Client: How can a binder grip a surface where exposed phenylalanines sit among acidic side chains, small hydroxyl groups and a lysine? The target is the carrier domain of the polyketide synthase ThaH from Burkholderia thailandensis, and the design is a 73-residue minibinder.

Target sequence: GLVGGLEGEVLALWRETLKVGDIGPTDGFFDAGGDSILAVALAARIEQRFGVTFSATTLFKYACVRDIAGYIASAE

Starting binder: MSRAERDRALMRRFRRQLKEAGGRYIDEAERTIPDPEERERRIVEFLLDKDRKIYRKVERIKRARRAREEAAQ

In silico complex, binder last:
Amino acid sequence: GLVGGLEGEVLALWRETLKVGDIGPTDGFFDAGGDSILAVALAARIEQRFGVTFSATTLFKYACVRDIAGYIASAE
Amino acid sequence: MSRAERDRALMRRFRRQLKEAGGRYIDEAERTIPDPEERERRIVEFLLDKDRKIYRKVERIKRARRAREEAAQ
């Protein structure tokens, strides 16, 4: 879909950050194997890669790849 | 069910507890801590502390389960 490219980019950052790689775009970060250290790392990578304000708190509110991509799209 | 599957299910259970506790803490922090940097620092400290406790508990359970399995052989 039209958002699929951005989802793909976010998914790539997830895979680089998480130790386990079986992740769909609607899987919750913590349900997919994320923990607090990884949440901080992922949030920092998203913020750096996309130039948006994004923190561990943001990740609790936008907890899957699809939601994160939507957040990023609205912030750019 | 394999040992790996049981371990993953155990971790999933405790990650749900972290998600729920983290959400409640974040909601309270947003109401009570006006400085965004201090608020985020407090949230991260809470989450890391909770994670550490969960990790230790899970390892204790896995060790006890393995010891029981070995004793039953």

Consultant: It has to cover the greasy groups while finding partners for any polar ones it shields from water. The structures and binding effects here are computed rather than measured, so they may be mistaken. Each step changes the best binder so far, the incumbent, and is compared with it.

Client: Start with Arg15Gly + Ile26Thr + Leu48His.

Consultant: On binder helix 1, Arg15 meets target Gly33 and the Gly34 backbone, while Ile26 rests on target Thr57 and Phe60. On helix 2, Leu48 covers target Ser36 and Ile37. Predicted affinity falls. No reliable pose emerges; lost nonpolar packing is plausible, but no single change can be blamed.

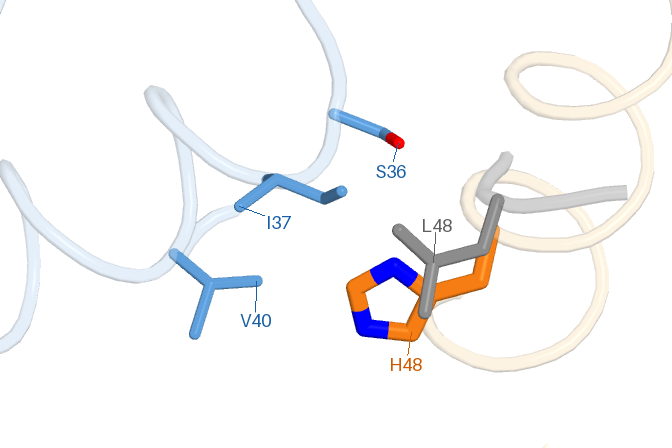
Leu48His near target Ser36, Ile37 and Val40, with the old side chain gray, the new one orange and target residues blue. These views use one predicted model apiece and draw its polar contacts as dashes; the description keeps to bonds found in a majority of the models.

Client: What about Glu40Asp?

Consultant: Glu40, on binder helix 2, touches target Ser55 and hydrogen-bonds to Thr57 and the Ala56 backbone. The modelled interaction gets weaker, with no dependable pose. Aspartate keeps the charge but is a carbon shorter, so reach probably matters.

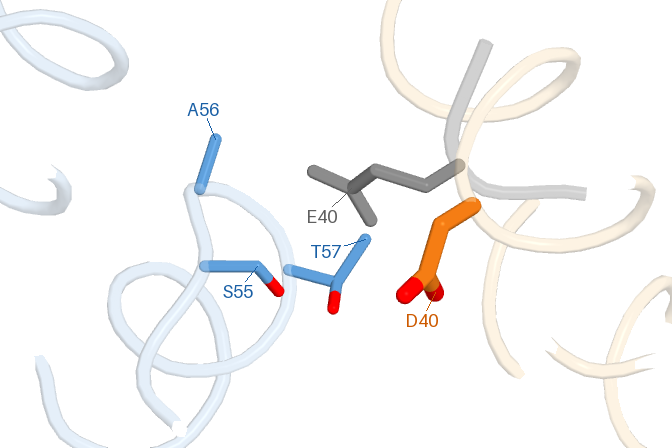
Glu40Asp beside target Ser55, Ala56 and Thr57.

Client: And Asp51Gln?

Consultant: Asp51, on binder helix 2, hydrogen-bonds to the side chain and backbone of target Ser36 and lies near target Asp35. Predicted affinity rises sharply, making this the incumbent. Gln51 keeps the Ser36 bonds and now touches and hydrogen-bonds to Asp35. A neutral amide of suitable length probably relieves repulsion between the acids. Binder Arg15 and Lys19 also gain contact with target Phe30, and binder Leu18 with Asp35.

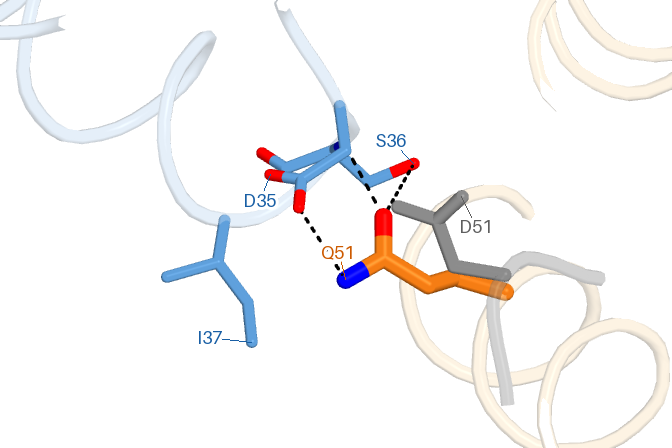
Asp51Gln with target Asp35, Ser36 and Ile37.

Client: How does Leu47Ile fare?

Consultant: Leu47, on binder helix 2, leans against target Phe60, and its backbone hydrogen-bonds to target Ser36. The change is strongly disfavored by the calculation. No trustworthy pose shows why, though branching nearer the backbone may fit poorly in this particular binder.

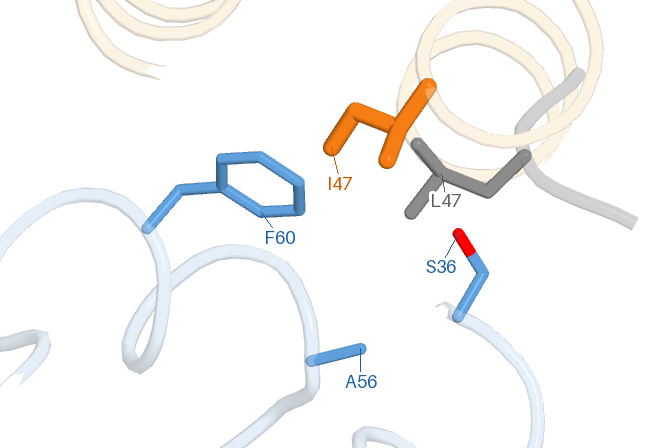
Leu47Ile among target Ser36, Ala56 and Phe60.

Client: And Glu45Ala + Leu47Ile + Asp49Glu?

Consultant: Binder Glu45 and Asp49 flank that same leucine but make no lasting target contact. Predicted affinity is much lower, and the placement is uncertain. The added changes evidently do not rescue isoleucine here.

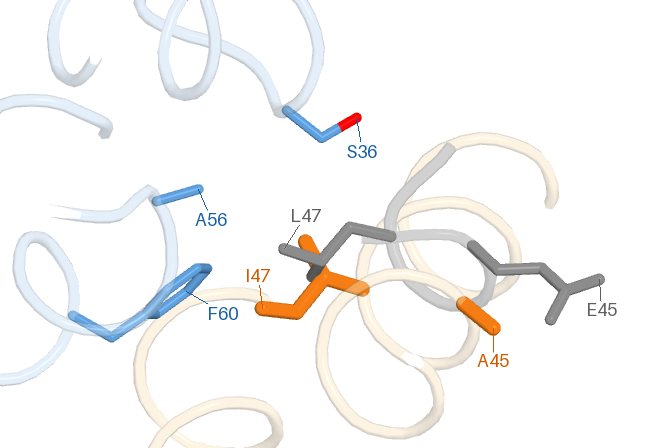
Leu47Ile + Glu45Ala with target Ser36, Ala56 and Phe60.

Client: What happens with Leu10Ile + Gly23Thr + Lys53Glu + Val58Ala?

Consultant: Gly23, on binder helix 1, grazes target Phe60. Leu10 on that helix, and Lys53 and Val58 on the other, lack steady partners. The modelled interaction gets stronger, and all four changes carry forward. Thr23 still only grazes Phe60, while binder Gln51 gains contact with target Ile37, and binder Tyr55 with target Asp35. The helices may settle differently, but the cause is not isolated.

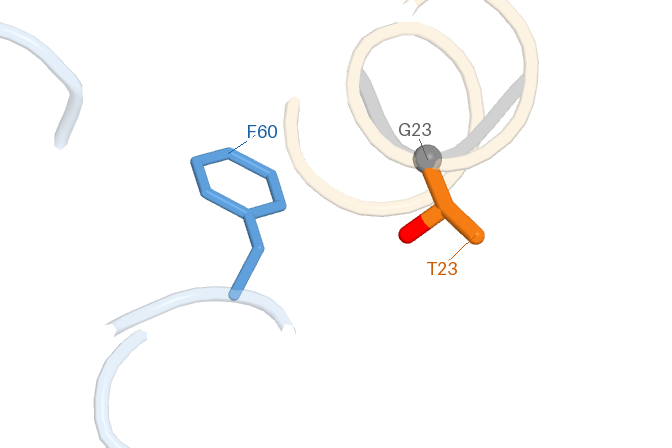
Gly23Thr beside target Phe60.

Client: What does Gln51Tyr do?

Consultant: Binder Gln51 hydrogen-bonds to target Asp35 and Ser36 and touches Ile37. The change is predicted to weaken binding greatly. The complex is poorly defined; a rigid aromatic ring probably cannot fit where the slender amide does.

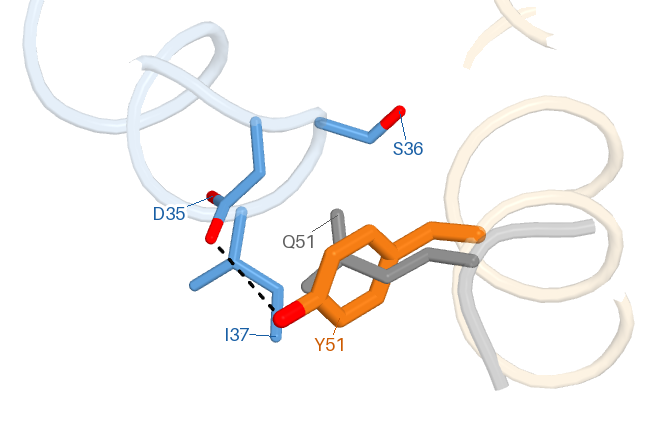
Gln51Tyr near target Asp35, Ser36 and Ile37.

Client: Consider Arg15Met + Glu30Gln + Glu40Leu + Ile43Trp.

Consultant: On binder helix 1, Arg15 bonds to the target's Phe30 backbone, and Glu30 forms a salt bridge with target Lys61. On helix 2, Glu40 bonds to target Ser55, Ala56 and Thr57, and Ile43 brushes Thr57. Predicted affinity falls steeply, with no convincing pose. Lost polar bonds and added bulk could both contribute.

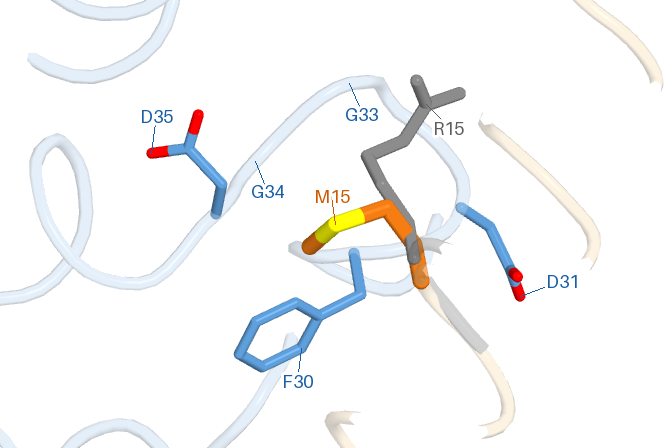
Arg15Met, overlaid on the earlier pose, with target Phe30, Asp31, Gly33, Gly34 and Asp35.

Client: And Lys19Met + Glu40Leu + Ile43Leu?

Consultant: Lys19, on binder helix 1, lies against target Phe30; Glu40 and Ile43 sit as just described. This step is heavily disfavored by the calculation. Its contacts are unresolved, but leucine cannot make glutamate's side-chain hydrogen bonds, so Glu40Leu is a reasonable suspect.

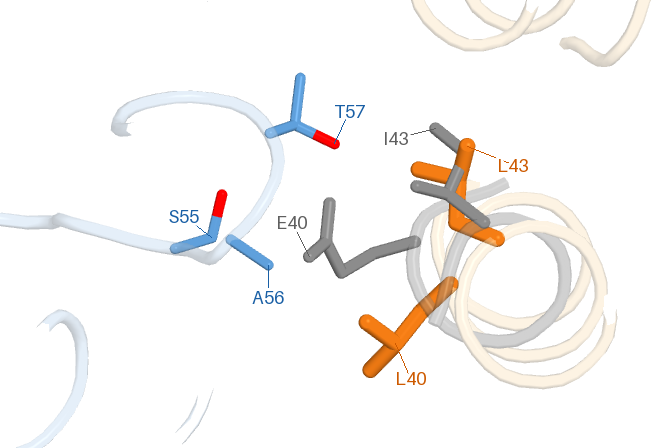
Glu40Leu + Ile43Leu, overlaid on the earlier pose, with target Ser55, Ala56 and Thr57.

Client: How about Glu28Arg + Leu47Ile + Asp49Glu?

Consultant: Binder Glu28, on helix 1, and Asp49 have no steady target partners, while Leu47 meets target Ser36 and Phe60. Predicted affinity is higher, giving a new incumbent. Ile47 keeps those contacts and adds packing against Ser36, although binder Leu18 leaves target Phe30. Since isoleucine is disfavored in earlier steps, its effect seems to depend on context, perhaps Arg28 or the four changes adopted in between.

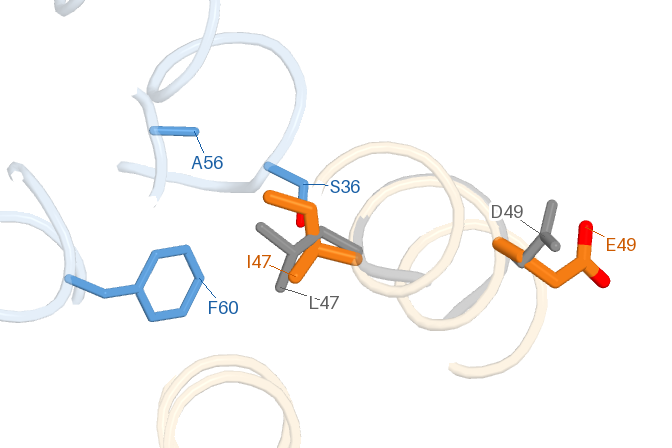
Leu47Ile + Asp49Glu with target Ser36, Ala56 and Phe60.

Client: What of Ile47Leu + Gln51His + Tyr55Asn?

Consultant: Binder Ile47 touches target Ser36 and Phe60, Gln51 bonds to target Asp35 and Ser36, and Tyr55, further along helix 2, now bonds to Asp35 too. The modelled interaction gets much weaker, without a credible pose. Leucine serves at position 47 in earlier incumbents, so suspicion leans toward the other two changes.

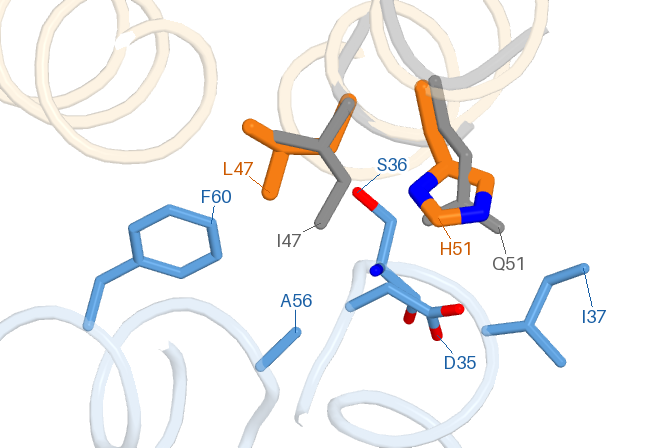
Gln51His + Ile47Leu, overlaid on the earlier pose, with target Asp35, Ser36, Ile37 and Phe60.

Client: And Gln51Asn + Tyr55Leu + Arg63Ala?

Consultant: Binder Gln51 and Tyr55 share target Asp35, whereas Arg63, on helix 2, has no persistent contact. Predicted affinity is far lower. The pose is unclear, but a shorter amide may miss its partners, and leucine lacks tyrosine's ring and hydroxyl.

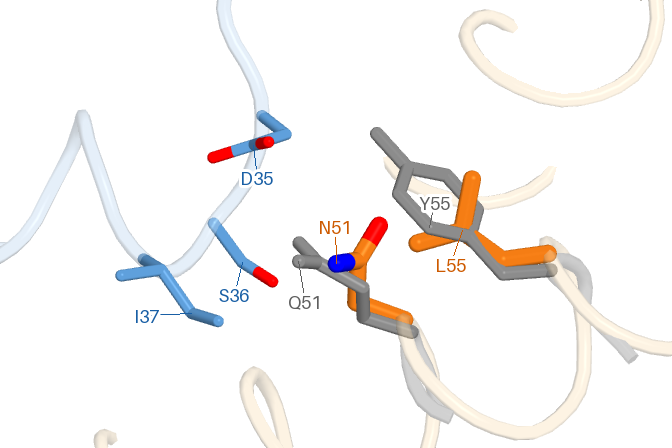
Gln51Asn + Tyr55Leu near target Asp35, Ser36 and Ile37.

Client: What follows from Asp7Glu + Ile43Val + Ile54Leu?

Consultant: Binder Ile43 skims target Thr57; Asp7 on helix 1 and Ile54 on helix 2 make no regular contact. This step is predicted to strengthen binding and becomes the incumbent. Val43 still skims Thr57, and binder Gln51 and Tyr55 lose their hydrogen bonds to target Asp35. The contacts do not explain the gain, though they suggest those bonds are dispensable.

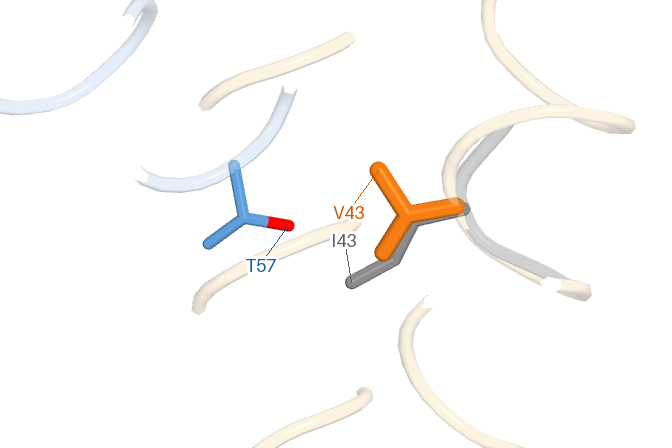
Ile43Val beside target Thr57.

Client: Take Gly22Trp + Val43Leu + Ile47Tyr.

Consultant: Gly22, on binder helix 1, just reaches target Phe60, Val43 skims target Thr57, and Ile47 sits against target Ser36 and Phe60. Predicted affinity falls a long way, leaving no settled pose. All three residues grow, so crowding is plausible.

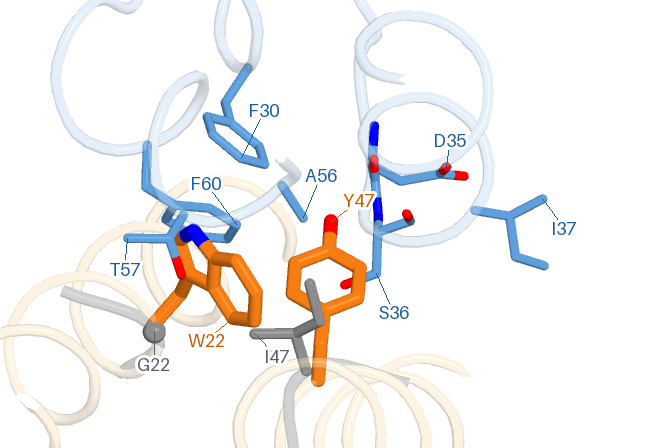
Ile47Tyr + Gly22Trp, overlaid on the earlier pose, with target residues including Phe30, Ser36 and Phe60.

Client: What about Glu40Arg?

Consultant: Binder Glu40 hydrogen-bonds to target Ser55, Thr57 and the Ala56 backbone. The modelled interaction gets far weaker. The binder adopts a different pose, with Arg40 forming a salt bridge to the target's Glu47. Arginine donates hydrogen bonds where glutamate accepts them, which probably undoes the original anchor.

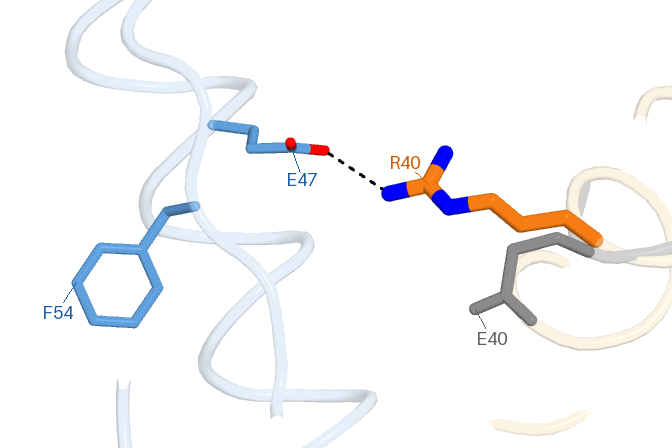
Glu40Arg, with the two binders superposed, near target Glu47 and Phe54.

Client: And Glu30Ala + Val43Asn + Leu48Gln?

Consultant: Binder Glu30 pairs with target Lys61, Val43 borders target Thr57, and Leu48 covers target Ser36 and Ile37. The combination is strongly disfavored by the calculation. No firm pose results; removing a salt bridge and making greasy positions polar may both cost something.

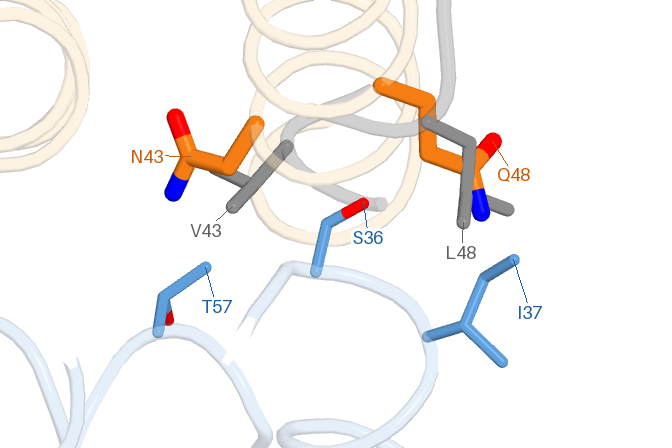
Leu48Gln + Val43Asn with target Ser36, Ile37 and Thr57.

Client: How does Thr23Phe + Glu30Phe + Glu40Tyr + Tyr55Lys compare?

Consultant: In order, the old binder residues meet target Phe60 lightly, Lys61, the stretch from Ser55 to Thr57, and Asp35. Predicted affinity is much lower. The new contacts cannot be read reliably, but replacing both glutamates with rings likely sacrifices their polar pairings.

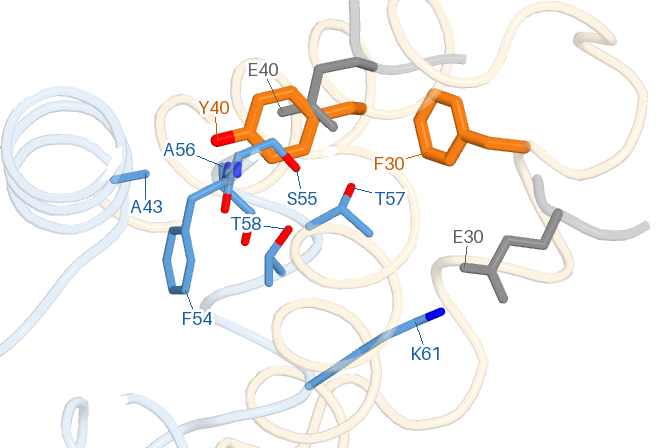
Glu40Tyr + Glu30Phe, overlaid on the earlier pose, with target residues including Ser55, Ala56, Thr57 and Lys61.

Client: And Leu18Tyr + Val43Ile + Tyr55Trp?

Consultant: Binder Leu18, on helix 1, and Tyr55 both rest against target Asp35, while Val43 brushes target Thr57. This is predicted to weaken binding considerably, and the pose is undetermined. Earlier incumbents tolerate Ile43, so extra bulk around Asp35 seems the likelier cause.

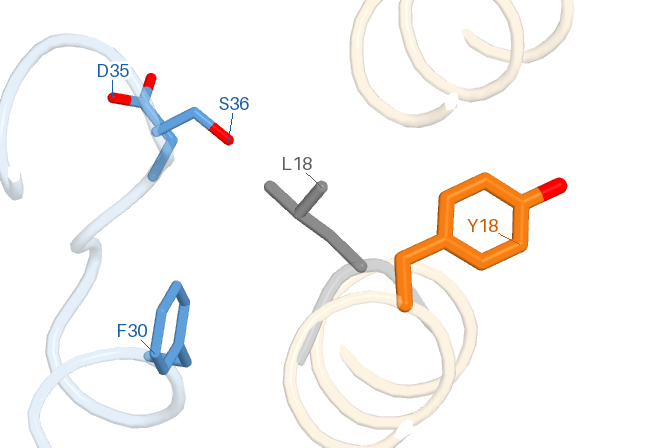
Leu18Tyr, overlaid on the earlier pose, with target Phe30, Asp35 and Ser36.

Client: Which design comes out best overall?

Consultant: The one carrying Asp7Glu + Leu10Ile + Gly23Thr + Glu28Arg + Ile43Val + Leu47Ile + Asp49Glu + Asp51Gln + Lys53Glu + Ile54Leu + Val58Ala. Its predicted affinity is far higher than the starting binder's, and its interface is modelled with confidence.

Final binder: MSRAERERAIMRRFRRQLKEAGTRYIDRAERTIPDPEERERRVVEFILEKQRELYRKAERIKRARRAREEAAQ

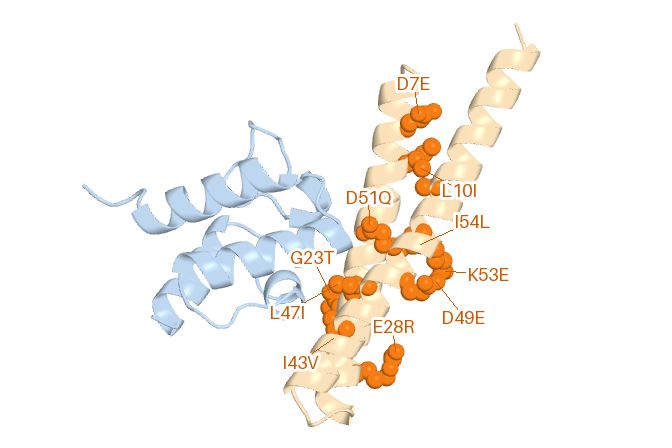
The final complex, with the target pale blue, the binder pale orange and side chains that differ from the start as orange spheres.

Client: So what does this target want from a binder?

Consultant: The predictions favor two polar anchors on binder helix 2, both supported by single changes. Glutamate at 40 has the reach to accept hydrogen bonds from target Ser55, Thr57 and the Ala56 backbone. Glutamine at 51 bonds to target Ser36 without setting a negative charge beside Asp35.

Between them, the favored designs use moderate aliphatic side chains: binder Ile26 and Ile47 against target Phe60, binder Val44 against target Val40, and binder Leu48 against target Ile37. Whether position 47 prefers leucine or isoleucine appears to depend on the surrounding sequence. At the edges, binder Arg15 and Lys19 meet target Phe30, binder Leu18 and Tyr55 meet target Asp35, and binder Glu30 pairs with target Lys61, though their separate contributions are untested.

The predictions argue against shortening or reversing the charge of Glu40, and against an acid or a large ring at 51. More tentatively, since those changes come in groups, they disfavor adding bulky aromatics to the interface or making its aliphatic middle polar.